The target is the archaeal molybdenum cofactor biosynthesis protein MoaE.

Target sequence: MIALRRTRIDVEAVLDTVRRQDAGAVAVFLGTVRADPGVRALDYEVFGPMARAKLREVADAARARFGVLAMSIVHRLGHVPLGEDAVVIACSAPHRAAAFEACAWTMDEVKRIVPIWKSELPPSPAKARARKRRKDRAGPRRPRASPPRRG

Starting binder: GLSKEILDKLVKMYKEIRQIAEDYDKAKAENEEKAAQEAYKKYNKLLEELDKYLKENNVSSKEAKKEVKRALKKEGLPSKPFPLD

Here is the predicted structure of the unmutated complex.
Amino acid sequence: MIALRRTRIDVEAVLDTVRRQDAGAVAVFLGTVRADPGVRALDYEVFGPMARAKLREVADAARARFGVLAMSIVHRLGHVPLGEDAVVIACSAPHRAAAFEACAWTMDEVKRIVPIWKSELPPSPAKARARKRRKDRAGPRRPRASPPRRG
Amino acid sequence: GLSKEILDKLVKMYKEIRQIAEDYDKAKAENEEKAAQEAYKKYNKLLEELDKYLKENNVSSKEAKKEVKRALKKEGLPSKPFPLD
Repeated sequence: MIALRRTRIDVEAVLDTVRRQDAGAVAVFLGTVRADPGVRALDYEVFGPMARAKLREVADAARARFGVLAMSIVHRLGHVPLGEDAVVIACSAPHRAAAFEACAWTMDEVKRIVPIWKSELPPSPAKARARKRRKDRAGPRRPRASPPRRG
Repeated sequence: GLSKEILDKLVKMYKEIRQIAEDYDKAKAENEEKAAQEAYKKYNKLLEELDKYLKENNVSSKEAKKEVKRALKKEGLPSKPFPLD
């Protein structure tokens, strides 16, 4: 399964897509949003058609390289709160070595070639309120600036 | 940090990567499969050029993305690779 979602990822559902009777191992990577100072959430932007095409290419390459039986990659779009999963990679293989190697390699390739960026959202309620007040007071000359993103 | 010359080159390359991905998505939306395939090939070629450039200058992909994002933000350009929706 290759999916881009704007809702919380159901990890058990993703795992179920890769379970096989001929698989002796399932490996999973959860990319979770960590609590860092000044970070309230992450915002993920992906290009839907291109990101799906590159995610599929990575999954196909992992199958060819490691001989995995099934692989699923689910990446979350938009706002991802602290402690929630931004990405789930699951793969199954006959034995654990191939499953672990493929899972780790796949995450590295996703970061390398898939057009996905993340931003750290700042203390959002106070900053959003201050920006709204400035827009209301300053009139029509407001820039089209988005909140800052961080890689 | 990165030298100005390296950073300027990386900024240009990442801007091109972004543009090519937009071209792919537009071509797919317009059912222009030949143009989409050409954009896909250009994307892959530019990624290979980027990987080579990073290796030649001993720059990690993580550092490059961090510094390019910072530079794009200073220019008032979107730090996001692509708009969605």

Nothing here was measured in a lab, so every structure and every outcome is a computer prediction.

Round 1 makes two substitutions in the binder, Y24W+Y40V, and for this variant we'd expect binding to be far weaker than the starting design's. The original Tyr24 lies against the target's Pro49, Met50 and Ala53, while Tyr40 covers Met50, Ala53 and Lys54 and hydrogen-bonds to Glu57. The variant cannot be placed reliably on the target, so there are no new contacts to read. Valine lacks tyrosine's reach and hydroxyl, and tryptophan may be too bulky, but either could be responsible.

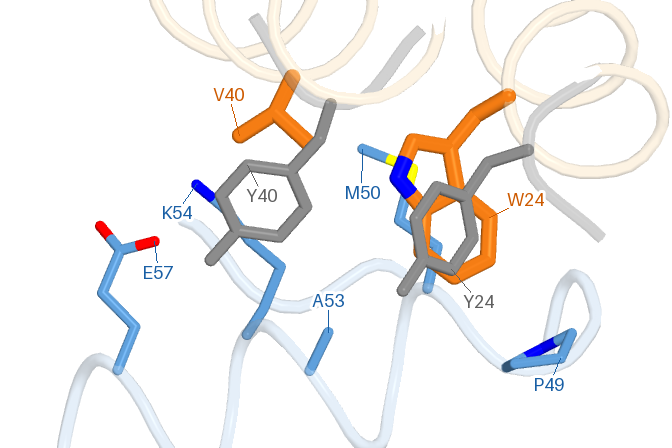
Y24W+Y40V, with old side chains in gray, new ones in orange and the target's Pro49, Met50, Ala53, Lys54 and Glu57 in blue. Dashes in these pictures mark polar contacts in a single prediction; some don't hold up in repeat predictions, and the text doesn't count them.

Round 2 brings K80L+F82R, and the predicted binding verdict is neutral. Position 80, in the binder's strand, trades a salt bridge to the target's Glu45 for contact with Trp117. Position 82, in the loop beyond, leaves Trp117 and puts its new positive charge beside the target's Lys118, also positive. The pose shifts and the binder's Arg18 takes over the bridge to Glu45, perhaps balancing the losses. The starting design stays.

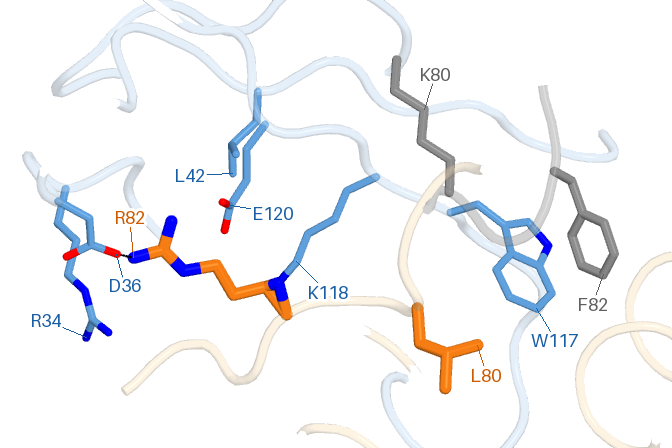
K80L+F82R near the target's Trp117, Lys118 and Glu120, with the old binder laid onto the new pose.

Round 3 is R18A+A21V, in the binder's first helix. Judged against the starting design, its modelled hold is neither firmer nor looser. Ala18 loses the arginine's contact with the target's Phe47, while Val21 keeps Phe47 and Met50 and extends to Pro115. The binder's Tyr40 also slips off Ala53. Gains and losses may cancel, and neither substitution is kept.

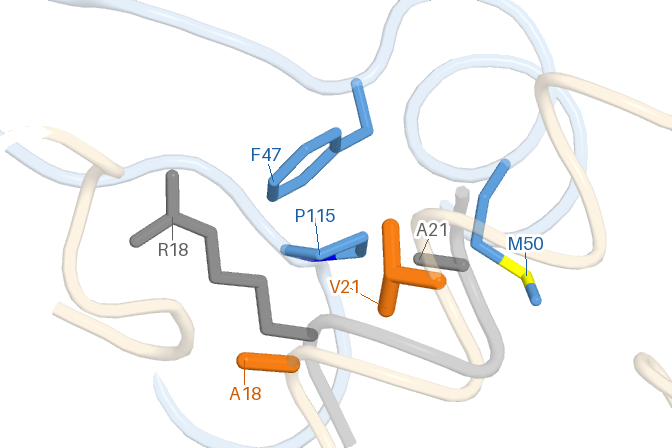
R18A+A21V beside the target's Phe47, Met50 and Pro115.

Round 4 gives Y24T+F82M, which we'd expect to bind much more weakly than the starting design. Where Tyr24 spans the target's Pro49, Met50 and Ala53, the short threonine reaches only Met50. Met82 replaces the ring's contact with Trp117 by a backbone hydrogen bond, and the binder's Arg18 and Ala21 pick up Glu45 and Trp117, respectively. Lost coverage at 24 is a plausible cause, though the pairing leaves that open.

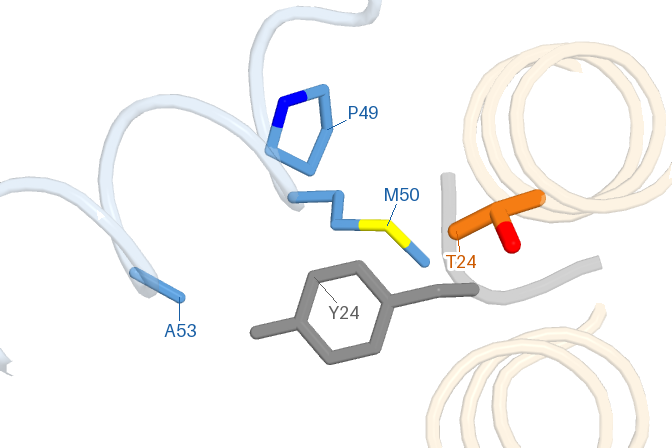
Y24T beside the target's Pro49, Met50 and Ala53.

Looking at round 5, Y43K+F82W, the predicted verdict is strongly unfavorable. Tyr43, in the binder's second helix, nestles among the target's Met50, Lys54 and Pro115 and hydrogen-bonds to the backbone of Ile113, while Phe82 rests on Trp117. No dependable structure of the complex emerges for the variant. A lysine at 43 would face the like-charged Lys54, which could be the trouble, but the larger ring at 82 cannot be ruled out.

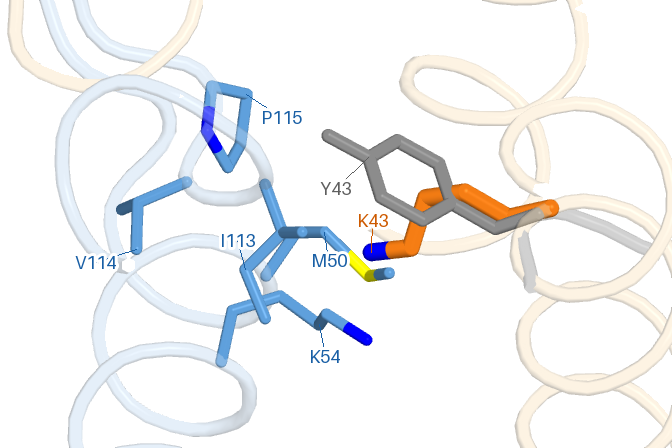
Y43K near the target's Met50, Lys54, Ile113 and Pro115, with the variant laid onto the earlier design's pose.

Round 6 is Y43I+D85L, and against the starting design its computed hold is far looser. Ile43 retains only the target's Met50, giving up Lys54, Pro115 and the hydrogen bond to Ile113. At the binder's tip, where Asp85 had no lasting contact, Leu85 pairs backbones with Ile116 and touches Trp117, and the binder's Pro83 reaches Pro115. These gains apparently cannot make up for the loss at 43.

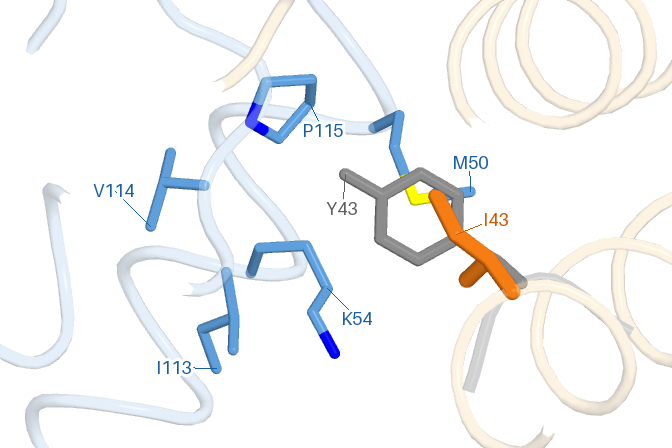
Y43I among the target's Met50, Lys54, Ile113 and Pro115.

Round 7 makes a single substitution, K80S, and we'd expect stronger binding than the starting design's. Lys80 had a salt bridge to the target's Glu45. Ser80 instead lies against Lys118, and their backbones hydrogen-bond. The binder's Arg18 claims Glu45, and its Pro83 settles onto Val110 and Lys111. A small, uncharged side chain seems to let the strand approach the target's own strand more closely. This becomes the best design so far.

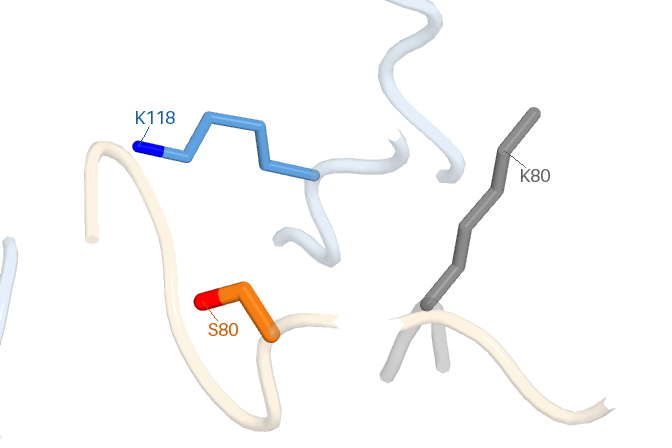
K80S beside the target's Lys118, with the old binder laid onto the new pose.

Round 8 adds E48K+F82I, and the predicted verdict is neutral. Position 48, in the second helix, stays clear of the target with either charge. Phe82, which now sits on the target's Ile113 and Val114, becomes an isoleucine that only grazes Ile116 and Trp117, and the binder's Pro83 lets go of Val110 and Lys111. The contacts don't explain why this costs so little. The pair is dropped.

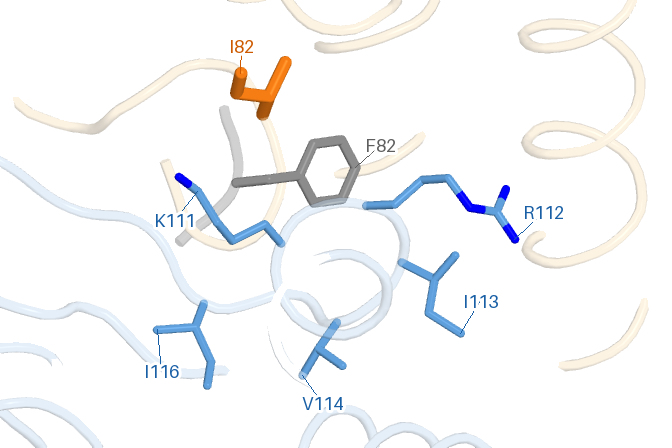
F82I near the target's Ile113, Val114 and Ile116.

Round 9 is K66E+P83M. Judged against the best design so far, its modelled hold is firmer. Position 66, in the third helix, makes no lasting contact before or after. Pro83 touched the target's Val110, Lys111 and Ile116, whereas Met83 leans on Arg112 and forms a backbone hydrogen bond with Lys111. Unlike proline, methionine has a backbone NH to donate, which may matter, though Glu66 could also help by making the binder less positive.

Elsewhere, the binder's Ser79 gains Glu45 and Trp117 and its Tyr24 gains Ala53, while Ala21 leaves Pro115, Lys65 loses its bond to Lys111 and Ser80 eases off Lys118. Both substitutions carry forward.

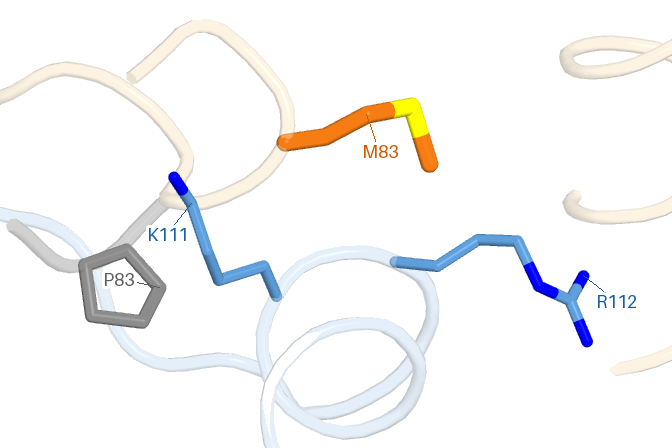
P83M beside the target's Lys111 and Arg112, with the old binder laid onto the new pose.

For round 10's F82K+M83L, we'd expect binding on par with the best design so far. Phe82 now occupies a pocket lined by the target's His75, Met107, Val110, Lys111 and Ile116, with a backbone bond to Ile116. Lys82 loses that bond and some of the lining, but still touches Lys111 and Ile116 and hydrogen-bonds to His75. Leu83 leaves Arg112 yet keeps the backbone bond to Lys111, suggesting that methionine itself is not essential. Neither is kept.

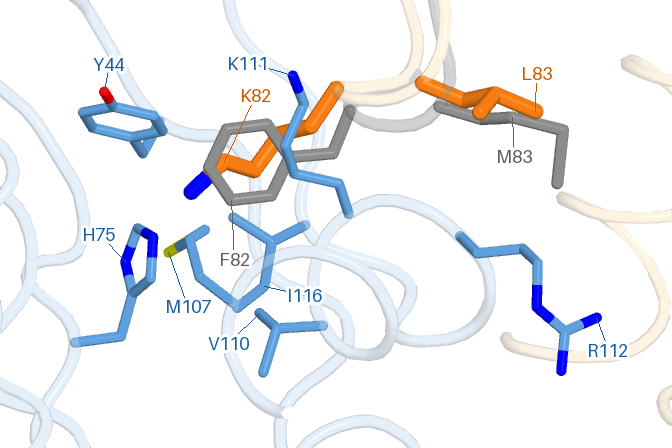
F82K+M83L among the target's His75, Met107, Val110, Lys111, Arg112 and Ile116.

Looking at E22Q+Y43I in round 11, the predicted verdict is heavily unfavorable. Gln22, in the first helix, touches the target's Phe47 just as the glutamate did. Ile43 again keeps only Met50. The binder's Ser79 also loses Glu45, Trp117 and Lys118, although Phe82 gains Trp117. With the same result beside different partners, isoleucine at 43 is the likely cause.

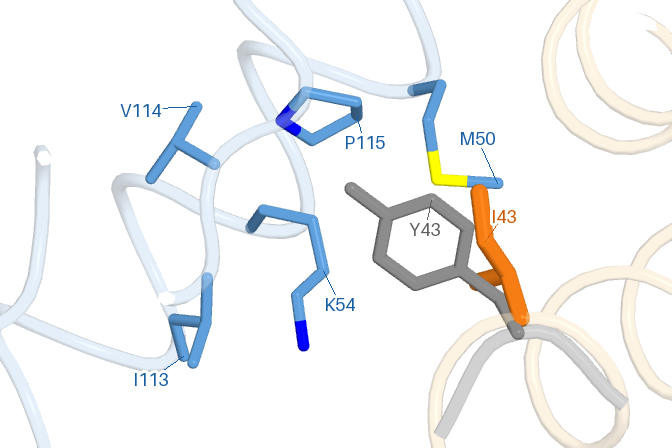
Y43I with the target's Met50, Lys54, Ile113 and Pro115.

Round 12 is Y14L+F82I, and its computed hold is firmer than that of the best design so far. Position 14, in the first helix, just brushes the target's Trp117 either way. Ile82 gives up His75 and Met107 and gains Tyr44, keeping Val110, Lys111, Ile116 and the backbone bond. The binder's Ala21 regains Pro115, and its Asp51 draws against Arg112.

F82I was part of a neutral pair in round 8, but the loop now sits differently, and a compact hydrophobic side chain may suit this pocket. Leu14 could share the credit, and both carry forward.

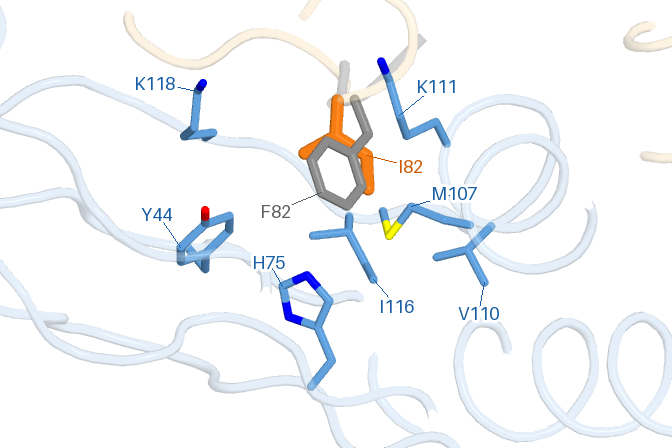
F82I among the target's Tyr44, His75, Met107, Val110, Lys111 and Ile116.

For round 13's A21S, we'd expect binding to match the best design so far. Ala21 touches the target's Phe47, Met50 and Pro115, while the more polar serine keeps only Phe47. The other contacts apparently contribute little, and alanine stays.

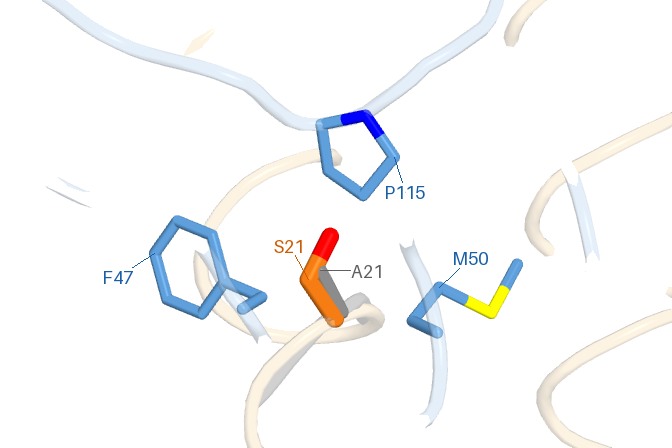
A21S beside the target's Phe47, Met50 and Pro115.

Round 14 tries I82W, and the predicted verdict is unfavorable. Tryptophan loses the target's Val110 but keeps the backbone bond, reaches Met107 and hydrogen-bonds to His75. Around it, the binder's Ser79 loses Glu45 and Trp117 and its Asp51 eases off Arg112, while Leu14, Leu72 and Pro78 move onto Trp117. The big ring seems to fill the pocket at the cost of unsettling its neighbors, so extra contact is no guarantee of a gain.

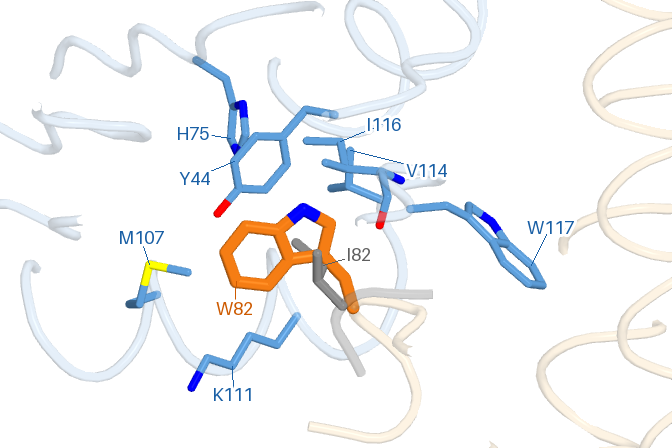
I82W among the target's Tyr44, His75, Met107, Lys111 and Ile116.

Round 15 is S79M+I82L. Against the best design so far, its modelled hold is neither firmer nor looser. Met79 exchanges serine's hydrogen bond to the target's Glu45 for looser contact with Asp43 and Glu45, still touching Trp117 and Lys118. Leu82 swaps Tyr44 and Val110 for Lys118 and preserves the backbone bond to Ile116. These look like even trades, and neither is adopted.

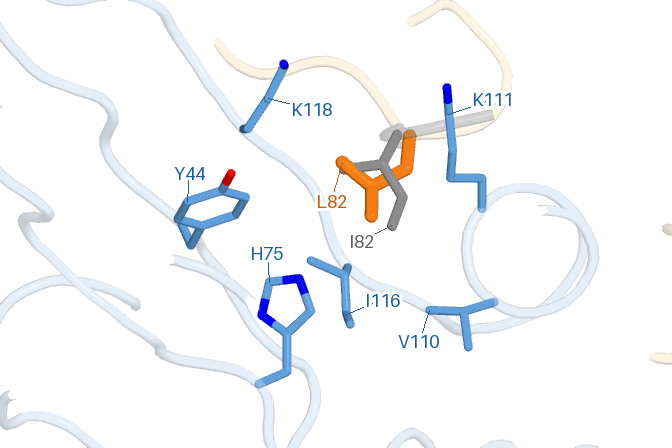
I82L near the target's Tyr44, Val110, Lys111, Ile116 and Lys118.

For round 16's E22Q+Y43D, we'd expect binding level with the best design so far. Gln22 again stays on the target's Phe47. Asp43 loses Pro115 and the bond to Ile113, and the binder's Ala21 and Tyr40 come off Met50, but the aspartate keeps Met50 and forms a salt bridge with Lys54. That bridge may supply what isoleucine could not, and it fits the suspicion that lysine is repelled here. The design is unchanged.

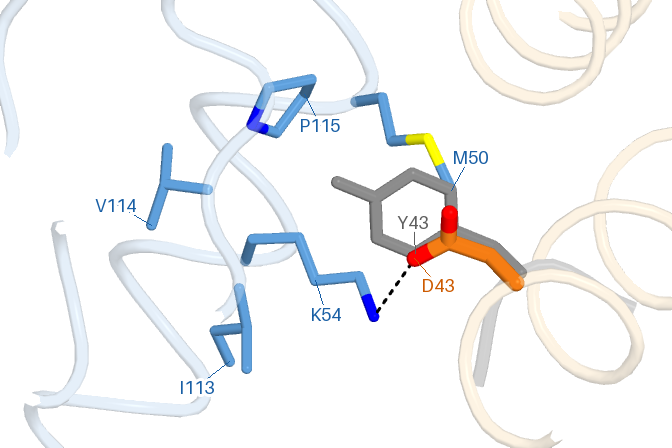
Y43D beside the target's Met50, Lys54, Ile113 and Pro115.

Looking at round 17, P81F+I82P, the predicted verdict is sharply unfavorable. Phe81 rests on the target's Trp117, as the proline did. Pro82 leaves the pocket for Trp117 and, having no backbone NH, loses the hydrogen bond to Ile116. The binder's Asp51 loses its salt bridge to Arg112 and Ser79 its bond to Glu45, despite new strand contacts with Lys118. Proline at 82 is the likelier culprit, though it is not tested alone.

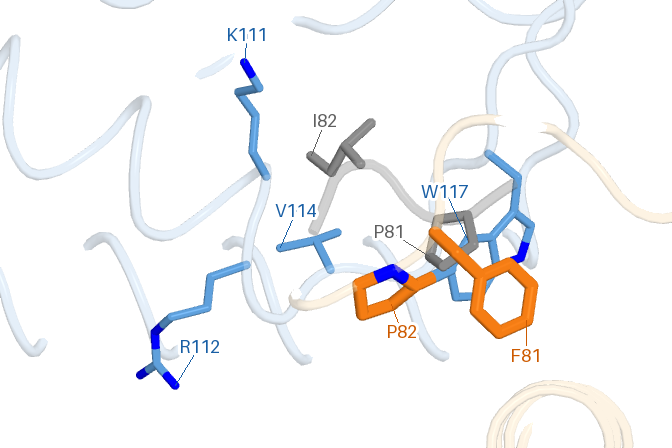
P81F+I82P near the target's Lys111, Arg112, Val114 and Trp117, with the old binder laid onto the new pose.

The best design overall comes from round 12 and carries Y14L+K66E+K80S+F82I+P83M. It is predicted to bind far better than the starting design, and its interface is modelled with confidence.

Final binder: GLSKEILDKLVKMLKEIRQIAEDYDKAKAENEEKAAQEAYKKYNKLLEELDKYLKENNVSSKEAKEEVKRALKKEGLPSSPIMLD

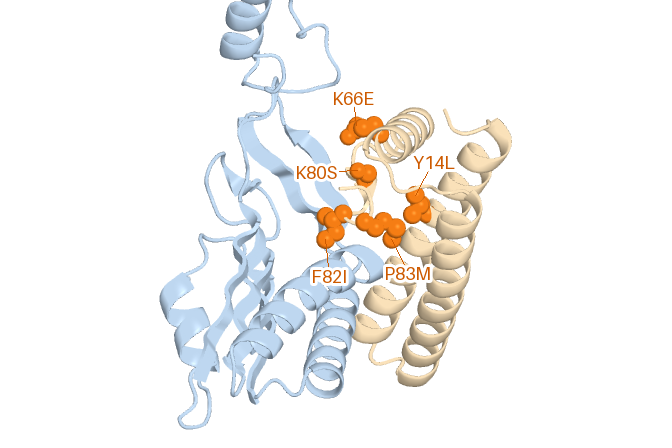
The final complex, with the target in pale blue, the binder in pale orange and side chains that differ from the start as orange spheres.

The predictions favor a binder that covers the target's Phe47-to-Glu57 stretch with its helices and runs a strand and loop along Lys111 to Lys118. On the helices, they favor keeping tyrosines at 24 and 40 around the target's Met50, though both were changed only in pairs. Binder position 43 appears to need a polar link, either tyrosine's bond to Ile113 or aspartate's bridge to Lys54. The final design also pairs Arg18 with the target's Glu45 and Asp51 with its Arg112, while position 21 tolerates several small side chains.

In the strand and loop, the predictions favor backbone hydrogen bonds: a small serine at 80 facing the target's Lys118, a medium hydrophobic residue such as isoleucine or leucine at 82 facing Ile116, and methionine or leucine at 83 facing Lys111. They argue against tryptophan at 82 and isoleucine at 43 and, less certainly, against lysine at 43, a short side chain at 24, and proline at 82 or 83, where the backbone needs to be free to bond.